PspA-associated domain-containing protein (Thermoleophilia): single and double edits in a 92-residue minibinder

Target, PspA-associated domain-containing protein from Thermoleophilia, possibly one domain of it: MIVRVLGEGQFRLDDTVFNGANAIDERLQAAVEANDAAAFDAALNELVALITDQGERVPDAEIVQSDAIVPGTGTSLEEIHSLLADDGLIPG

Starting binder: SEEEKVEELKKELDLKIGDYYDYVEFLGKKGINLDEPKNKFIELHKAVKEEEDLEKLKKLKKELKKVEESVLEQLEERGHEEPYEFFKKLTQ

A model of the two together, with the target as the first chain:
């Protein structure tokens, strides 16, 4: 799975990292439904950190379509709706 | 050094083009056709990859900015307010 973190680049996720990302995405969706900005910010920060620390960076010089897009930290609860699908940010 | 400036500018442009390409592709999947700007992002990515001259890279940055403005104009003209605001922030 290839995920783009806006402002950071593209990362390839193995099954372990993907499962961790999907679990955080579930918490992120719950925060959005609850309109809980603090829980949303915490979940987004964790998601970005997991992907950037544990994912395998794809060199920026290659243009590869991503399977999912995650916004950078600092994206507001209101702004996330531009990227949300029915199953959140991470397919699965 | 000039070599460092070239490397830094190429990294900046590659990251921006990748972000824009993925977001425009995402909008296409939602029924918002931006194929013309998408193709220009592909062309610019190729040009940036092959370029080592700092002044020519600065010209490519100006070309990228024109494509950014074209995307914003099209989103605004077609009434896609949420994607417009998101992309505008993405370009800043």
């Amino acid at each position: 799975m290839i995920v783009r973190v806006l402002g950071e680049g593209q990362f390839r996720l193995d099954d372990t990292v993907f499962n961790g990302a999907n679990a955080i995405d579930e918490r992120l969706q719950a925060a959005v439904e609850a309109n809980d900005a603090a829980a949303f910010d915490a979940a987004l920060n964790e998601l970005v950190a997991l992907i950037t620390d544990q994912g395998e960076r794809v060199p920026d010089a290659e243009i590869v379509q991503s399977d999912a897009i995650v916004p950078g930290t600092g994206t507001s609860l209101e702004e996330i709706h531009s990227l949300l699908a029915d199953d959140g940010l991470i397919p699965g | 050094s000039e070599e460092e400036k070239v490397e830094e500018l190429k990294k900046e442009l590659d990251l921006k083009i990748g972000d824009y390409y993925d977001y425009v592709e995402f909008l296409g999947k939602k029924g918002i056709n931006l194929d013309e700007p998408k193709n220009k992002f592909i062309e610019l990515h190729k040009a940036v990859k092959e370029e080592e001259d700092l002044e020519k890279l600065k010209k490519l940055k100006k070309e990228l900015k024109k494509v950014e403005e074209s995307v914003l104009e099209q989103l605004e003209e077609r009434g896609h307010e949420e994607p417009y605001e998101f992309f505008k922030k993405l370009t800043q």

Both the structures and the binding outcomes below were computed, the outcomes from a model's own judgement of each interface; nothing was measured in a lab.

1. This mutant carried D19N/E82D, on binder helices 1 and 4. Binding to the target was predicted to drop. In the starting design, the binder's Asp19 formed a salt bridge with the target's Arg4, sat against Leu6 and hydrogen-bonded to the backbone of Gly7. Asn19 kept hydrogen bonds to Arg4 and to the Gly7 backbone, but had no charge to offer the arginine. Glu82 had held Ser82 by side chain and backbone and touched His81; the shorter Asp82 had no steady contact. Either loss could have contributed, and this pair can't separate them. The starting design stayed the current lead.

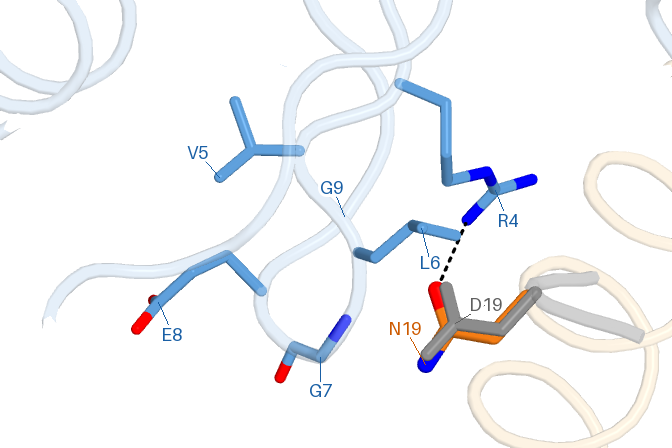
D19N on the binder, with the old side chain in gray, the new one in orange and the target's Arg4, Leu6, Gly7 and neighbors in blue. Here and below, any dashes link polar atoms that lie close in one sampled model; only those that persist from model to model count as bonds in the text.

2. The next mutant was K89Y, on helix 4. With this edit, predicted binding came out about equal to the current lead's. The binder's Lys89 had paired with the target's Glu79 through a salt bridge and also rested against it. Tyr89 gave up the charge pairing but still lay against Glu79. Probably the tyrosine's bulk made up for the lost charge. The edit was not carried forward.

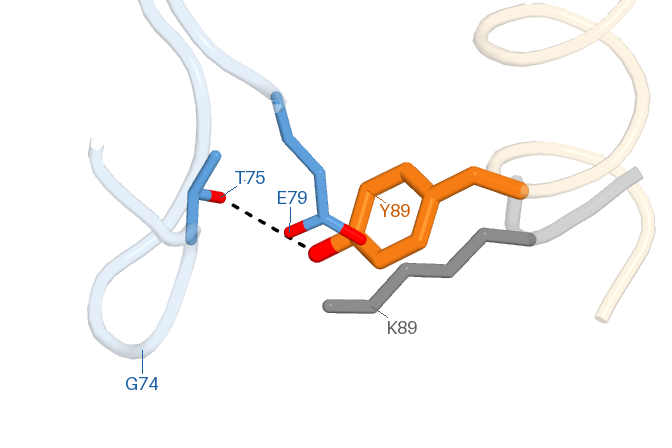
K89Y on the binder, near the target's Gly74, Thr75 and Glu79.

3. F26G/K30Q changed two positions on helix 1. The mutant's affinity for the target was predicted to decrease. Phe26 had filled a greasy spot formed by the target's Ile69, Ser82 and Leu83, and Gly26 had no steady contact there. Gln30 did gain a hydrogen bond to the backbone of Ser82, where Lys30 had made only marginal contact. Glycine has no side chain to cover those residues, so the loss at 26 likely outweighed the gain at 30, though the two edits were not tested apart. The current lead was unchanged.

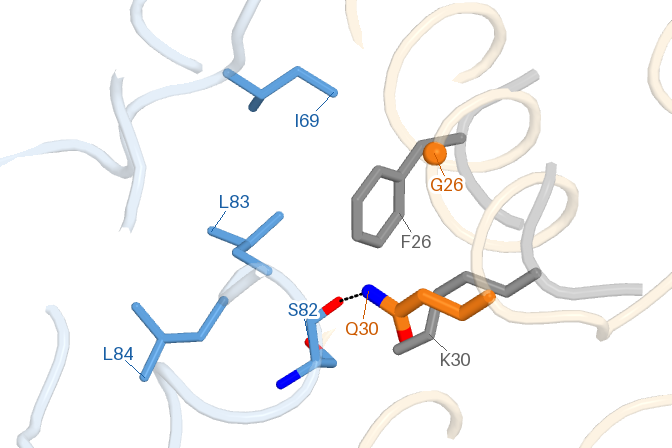
F26G/K30Q on the binder, near the target's Ile69, Ser82, Leu83 and Leu84.

4. E69K/K88E swapped charges at two positions, one on helix 3 and one on helix 4. Binding to the target was predicted to stay level. Neither Glu69 nor Lys88 had a steady contact with the target, and neither replacement made one. With both side chains away from the interface, reversing their charges would be expected to matter little. The mutant did not replace the current lead.

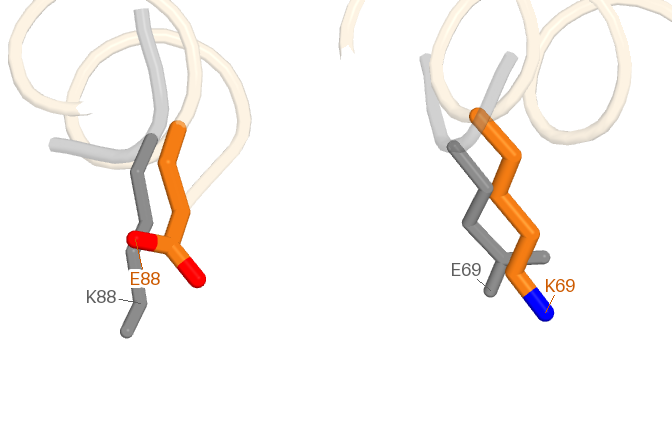
E69K/K88E on the binder, with no target residue close enough to be drawn.

5. L15H/K49W paired an edit on helix 1 with one on helix 2. With it, predicted binding came out far weaker than for the current lead. Leu15 had lain against the target's Gly7 and Glu8; His15 left them and hydrogen-bonded to Asp60 instead. Trp49 settled against Ala61, which Lys49 had only grazed, while the binder's His45 lost its own packing there. One reading is that a polar ring was a poor substitute for leucine's greasy side chain, but the tryptophan may share the blame. The starting design remained the current lead.

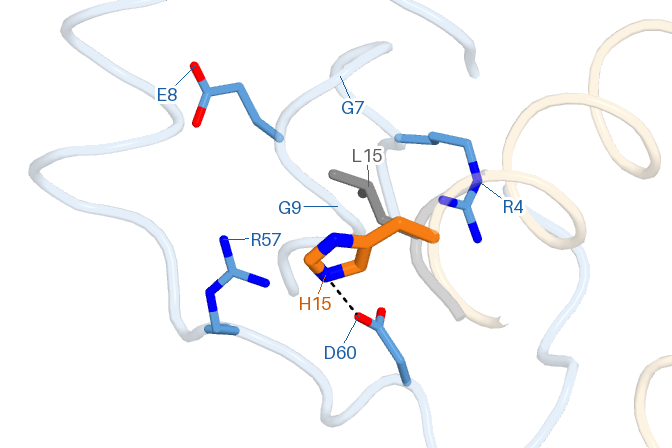
L15H on the binder, near the target's Gly7, Glu8, Arg57 and Asp60.

6. D19W put the largest natural side chain at position 19 of helix 1. The mutant's affinity for the target was predicted to decrease sharply. The aspartate it replaced held Arg4 by a salt bridge, touched Leu6 and hydrogen-bonded to the Gly7 backbone. The model could not place the tryptophan interface with confidence, so no new contacts can be read from it. What is certain is that tryptophan is bulky and uncharged, and so cannot replace the salt bridge. The edit was dropped.

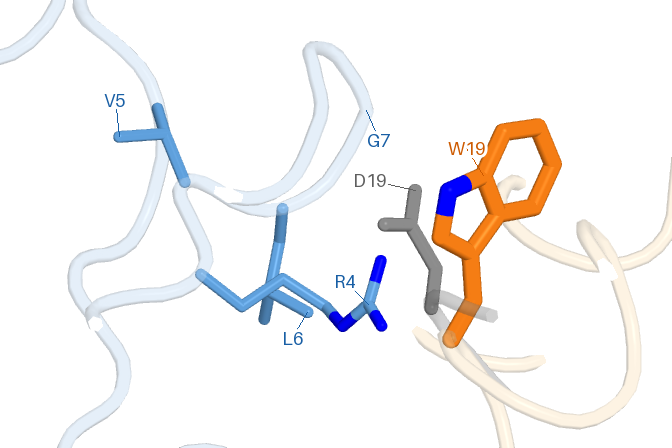
D19W on the binder, near the target's Arg4, Val5, Leu6 and Gly7.

7. L15R/D22L changed two more helix 1 positions. Binding to the target was predicted to drop by a large margin. Arg15 made plenty of contacts: a salt bridge with the target's Asp60, a hydrogen bond to the Gly7 backbone, and packing on Glu8 and Gly9. It also sat close to Arg57, which has the same charge. Leu22 still covered Arg4, Ser66 and Ile69, but lost Asp22's salt bridge with Arg4 and its hydrogen bonds to Ser66. The missing negative charge beside Arg4 is a likely factor, though the edits can't be judged separately. The current lead stood.

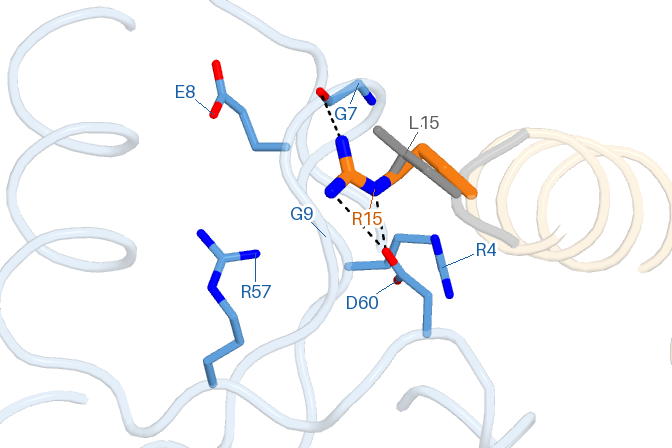
L15R on the binder, near the target's Gly7, Glu8, Arg57 and Asp60.

8. D19T/K29I came next, both on helix 1. With these edits, predicted binding came out far weaker than for the current lead. Thr19 still touched the target's Leu6 and hydrogen-bonded to the Gly7 backbone, so what disappeared at that position was the salt bridge with Arg4. Threonine carries no charge, which probably hurt. Lys29 had only skimmed Gln65, and Ile29 had no steady contact, so it offers little explanation, but it was not tested alone. Neither edit was kept.

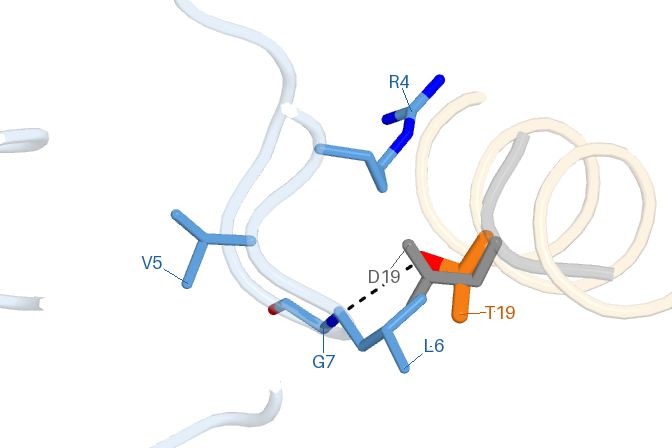
D19T on the binder, near the target's Arg4, Val5, Leu6 and Gly7.

9. D19N was then tried on its own. The mutant's affinity for the target was predicted to decrease sharply. Asn19 hydrogen-bonded to Arg4 and rested on Leu6, but lost the salt bridge and the hydrogen bond to the Gly7 backbone. Asparagine is nearly the same size as aspartate, so the missing charge is the likeliest cause. The predicted drop was larger than when D19N came with E82D, which the contacts don't explain. The starting design was still the current lead.

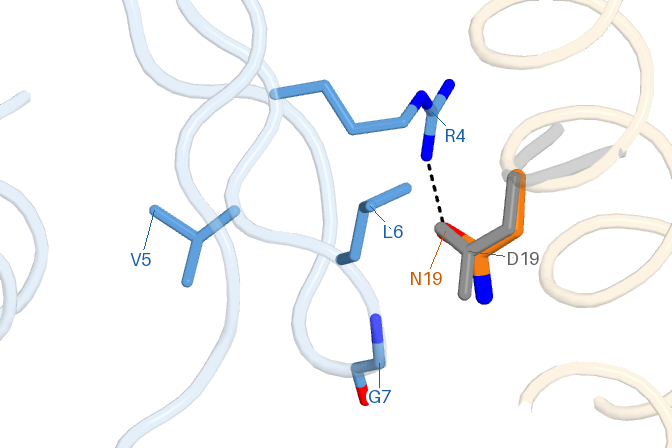
D19N on the binder, near the target's Arg4, Val5, Leu6 and Gly7.

10. F86H replaced one ring with another on helix 4. Binding to the target was predicted to drop. Phe86 had packed against the target's Leu6, Ser82 and Leu83. His86 kept Leu83 and hydrogen-bonded to Ser82, but let go of Leu6. Histidine's smaller, more polar ring is probably less at home between two leucines. The edit was not adopted.

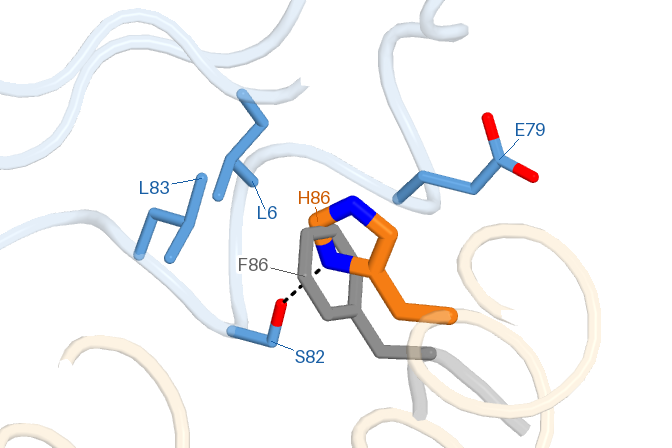
F86H on the binder, near the target's Leu6, Glu79, Ser82 and Leu83.

11. D14L/D22P replaced two aspartates on helix 1. With these edits, predicted binding came out stronger than for the current lead. Asp14 had sat against the target's Asp60; Leu14 moved onto Ala61, and the binder's Lys49 joined it there. Pro22 still covered Arg4, Ser66 and Ile69, but without Asp22's salt bridge or hydrogen bonds. Removing one of two neighboring negative charges at Asp60 may have helped, though the pair alone doesn't show which edit did the work. Both edits were carried forward, making this mutant the current lead.

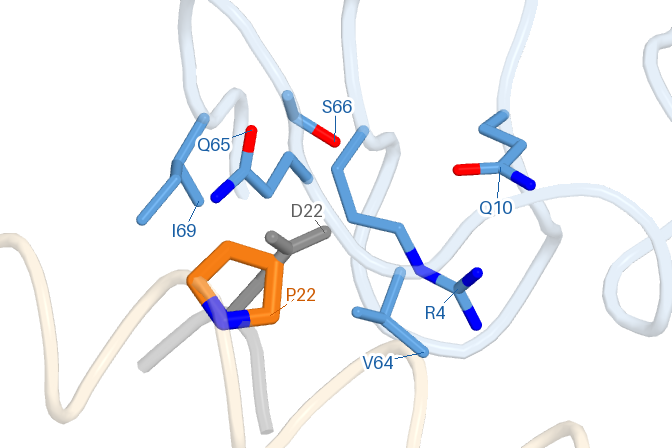
D22P on the binder, near the target's Arg4, Gln65, Ser66 and Ile69.

12. Y21H was made on that new lead, again on helix 1. The mutant's affinity for the target was predicted to be maintained. Tyr21 had rested on the target's Val64 and Gln65, and His21 kept only Val64. Both are ring side chains with some polar character, which may be enough at this spot. The lead kept its tyrosine.

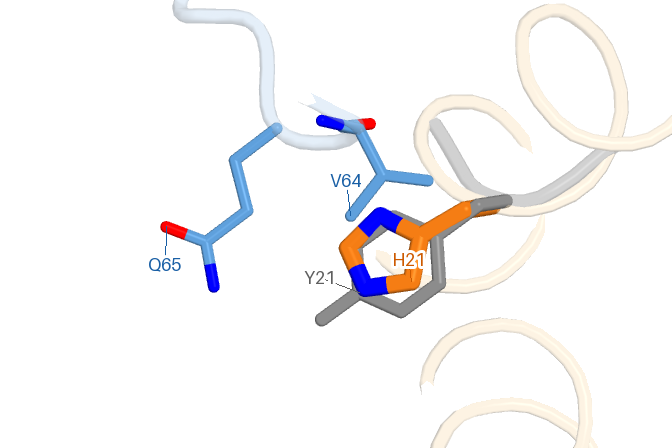
Y21H on the binder, near the target's Val64 and Gln65.

13. F26M/F86Q replaced two phenylalanines, on helices 1 and 4. Binding to the target was predicted to drop. Met26 held up well on contacts, touching Ile69 as well as the Leu83 that Phe26 had covered. Gln86 was left with only fleeting contact with Leu6, Glu79 and Ser82, where Phe86 had packed on Leu6, Ser82 and Leu83. Swapping a greasy ring for a polar chain at 86 is the more likely problem, but F26M was never isolated. The D14L/D22P design remained the current lead.

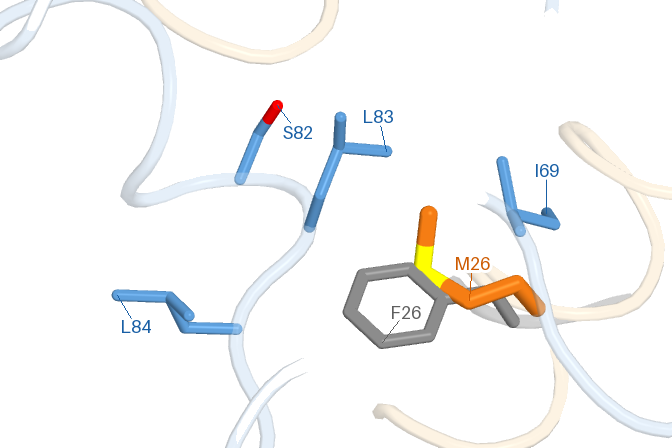
F26M on the binder, near the target's Ile69, Ser82, Leu83 and Leu84.

14. E25K/K89Y joined a charge reversal on helix 1 to the helix 4 edit from mutant 2. With this pair, predicted binding came out far weaker than for the current lead. Glu25 had made only slight contact with the target's Gln65, and Lys89 had its salt bridge with Glu79. The model gave no trustworthy placement for this mutant, so the new contacts are unknown. K89Y alone had been about neutral on the starting design, which casts suspicion on E25K, but the contacts don't explain so large a fall. Neither edit was carried forward.

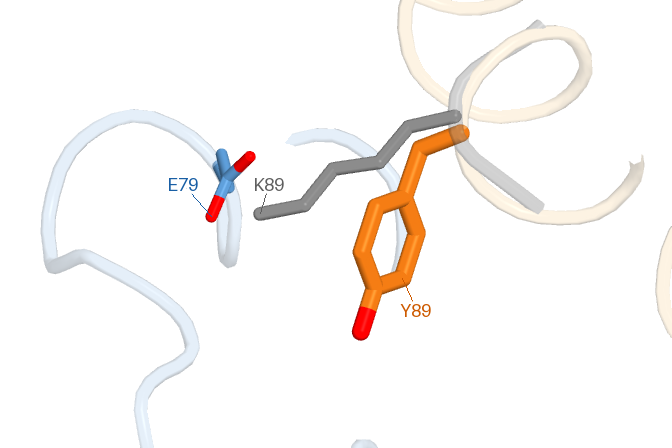
K89Y on the binder, laid onto the earlier design's pose, near the target's Glu79.

15. D19N was repeated, this time on the lead carrying Leu14 and Pro22. The mutant's affinity for the target was predicted to decrease sharply. Asn19 kept its packing on Leu6 and its hydrogen bond to the Gly7 backbone, but had lost Arg4 altogether. With proline at 22, no acid was left to pair with that arginine, which probably explains much of the fall. Asp19 stayed in the lead.

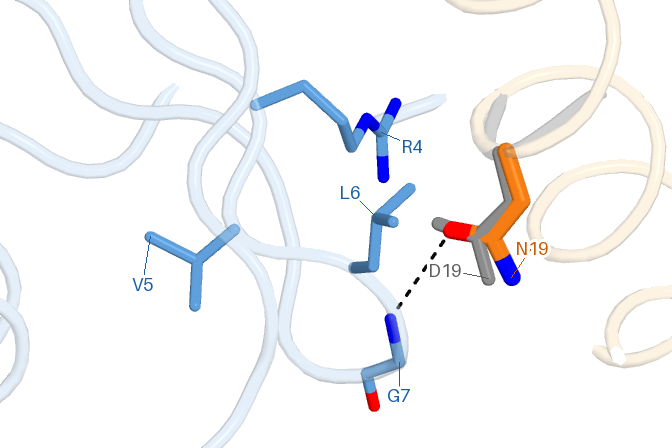
D19N on the binder, near the target's Arg4, Val5, Leu6 and Gly7.

16. P22D put aspartate back at position 22 of helix 1, with Leu14 kept. Binding to the target was predicted to rise. Pro22 had only packed on Arg4, Ser66 and Ile69. Asp22 kept that packing and added a salt bridge with Arg4 and hydrogen bonds to both the side chain and the backbone of Ser66. Restoring a negative charge beside the arginine is the likely reason. The edit was carried forward.

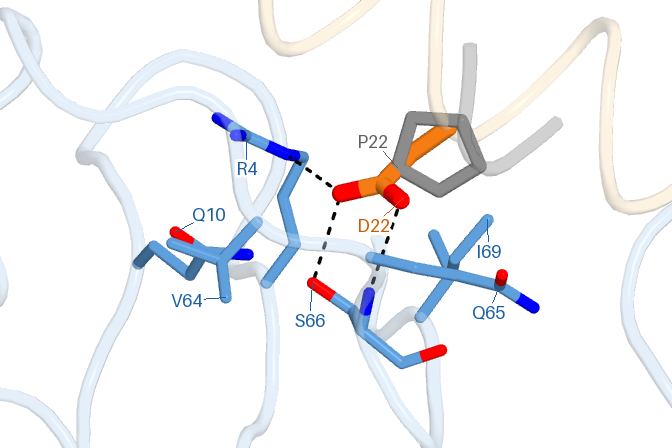
P22D on the binder, near the target's Arg4, Gln65, Ser66 and Ile69.

That mutant is the overall best, and it differs from the starting design only by D14L: SEEEKVEELKKELLLKIGDYYDYVEFLGKKGINLDEPKNKFIELHKAVKEEEDLEKLKKLKKELKKVEESVLEQLEERGHEEPYEFFKKLTQ

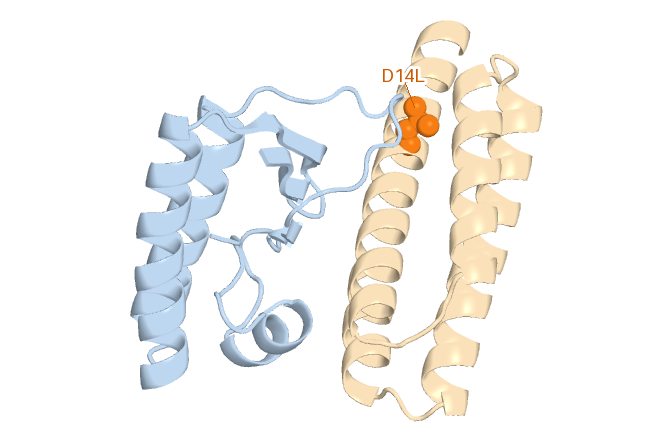
The whole final complex, with the target in pale blue, the binder in pale orange and the side chain that differs from the start as orange spheres.

As for what this target wants from a binder, the predictions favor acids facing Arg4 above all. Asp19 lost out to asparagine, threonine and tryptophan alike, so keep the negative charge there; a hydrogen bond alone did not replace it. Asp22 is also favored, as the return from proline showed. Position 14 favors leucine over aspartate next to Asp60 and Ala61, since that one edit separates the best design from the start.

Keep position 86 a phenylalanine against Leu6 and Leu83: histidine alone was predicted to be worse, and glutamine fared poorly in a pair. Leucine at 15 and phenylalanine at 26 look worth keeping too, and so, less surely, do Glu25 and Glu82, but every edit at those four came with a partner. Positions 21 and 89 tolerated the single swaps tried, and 69 and 88 lie away from the target. Avoid stripping charge near Arg4 or putting polar groups where leucines need cover, and don't judge an edit by its number of contacts: Arg15 gained several in a mutant predicted to bind far worse.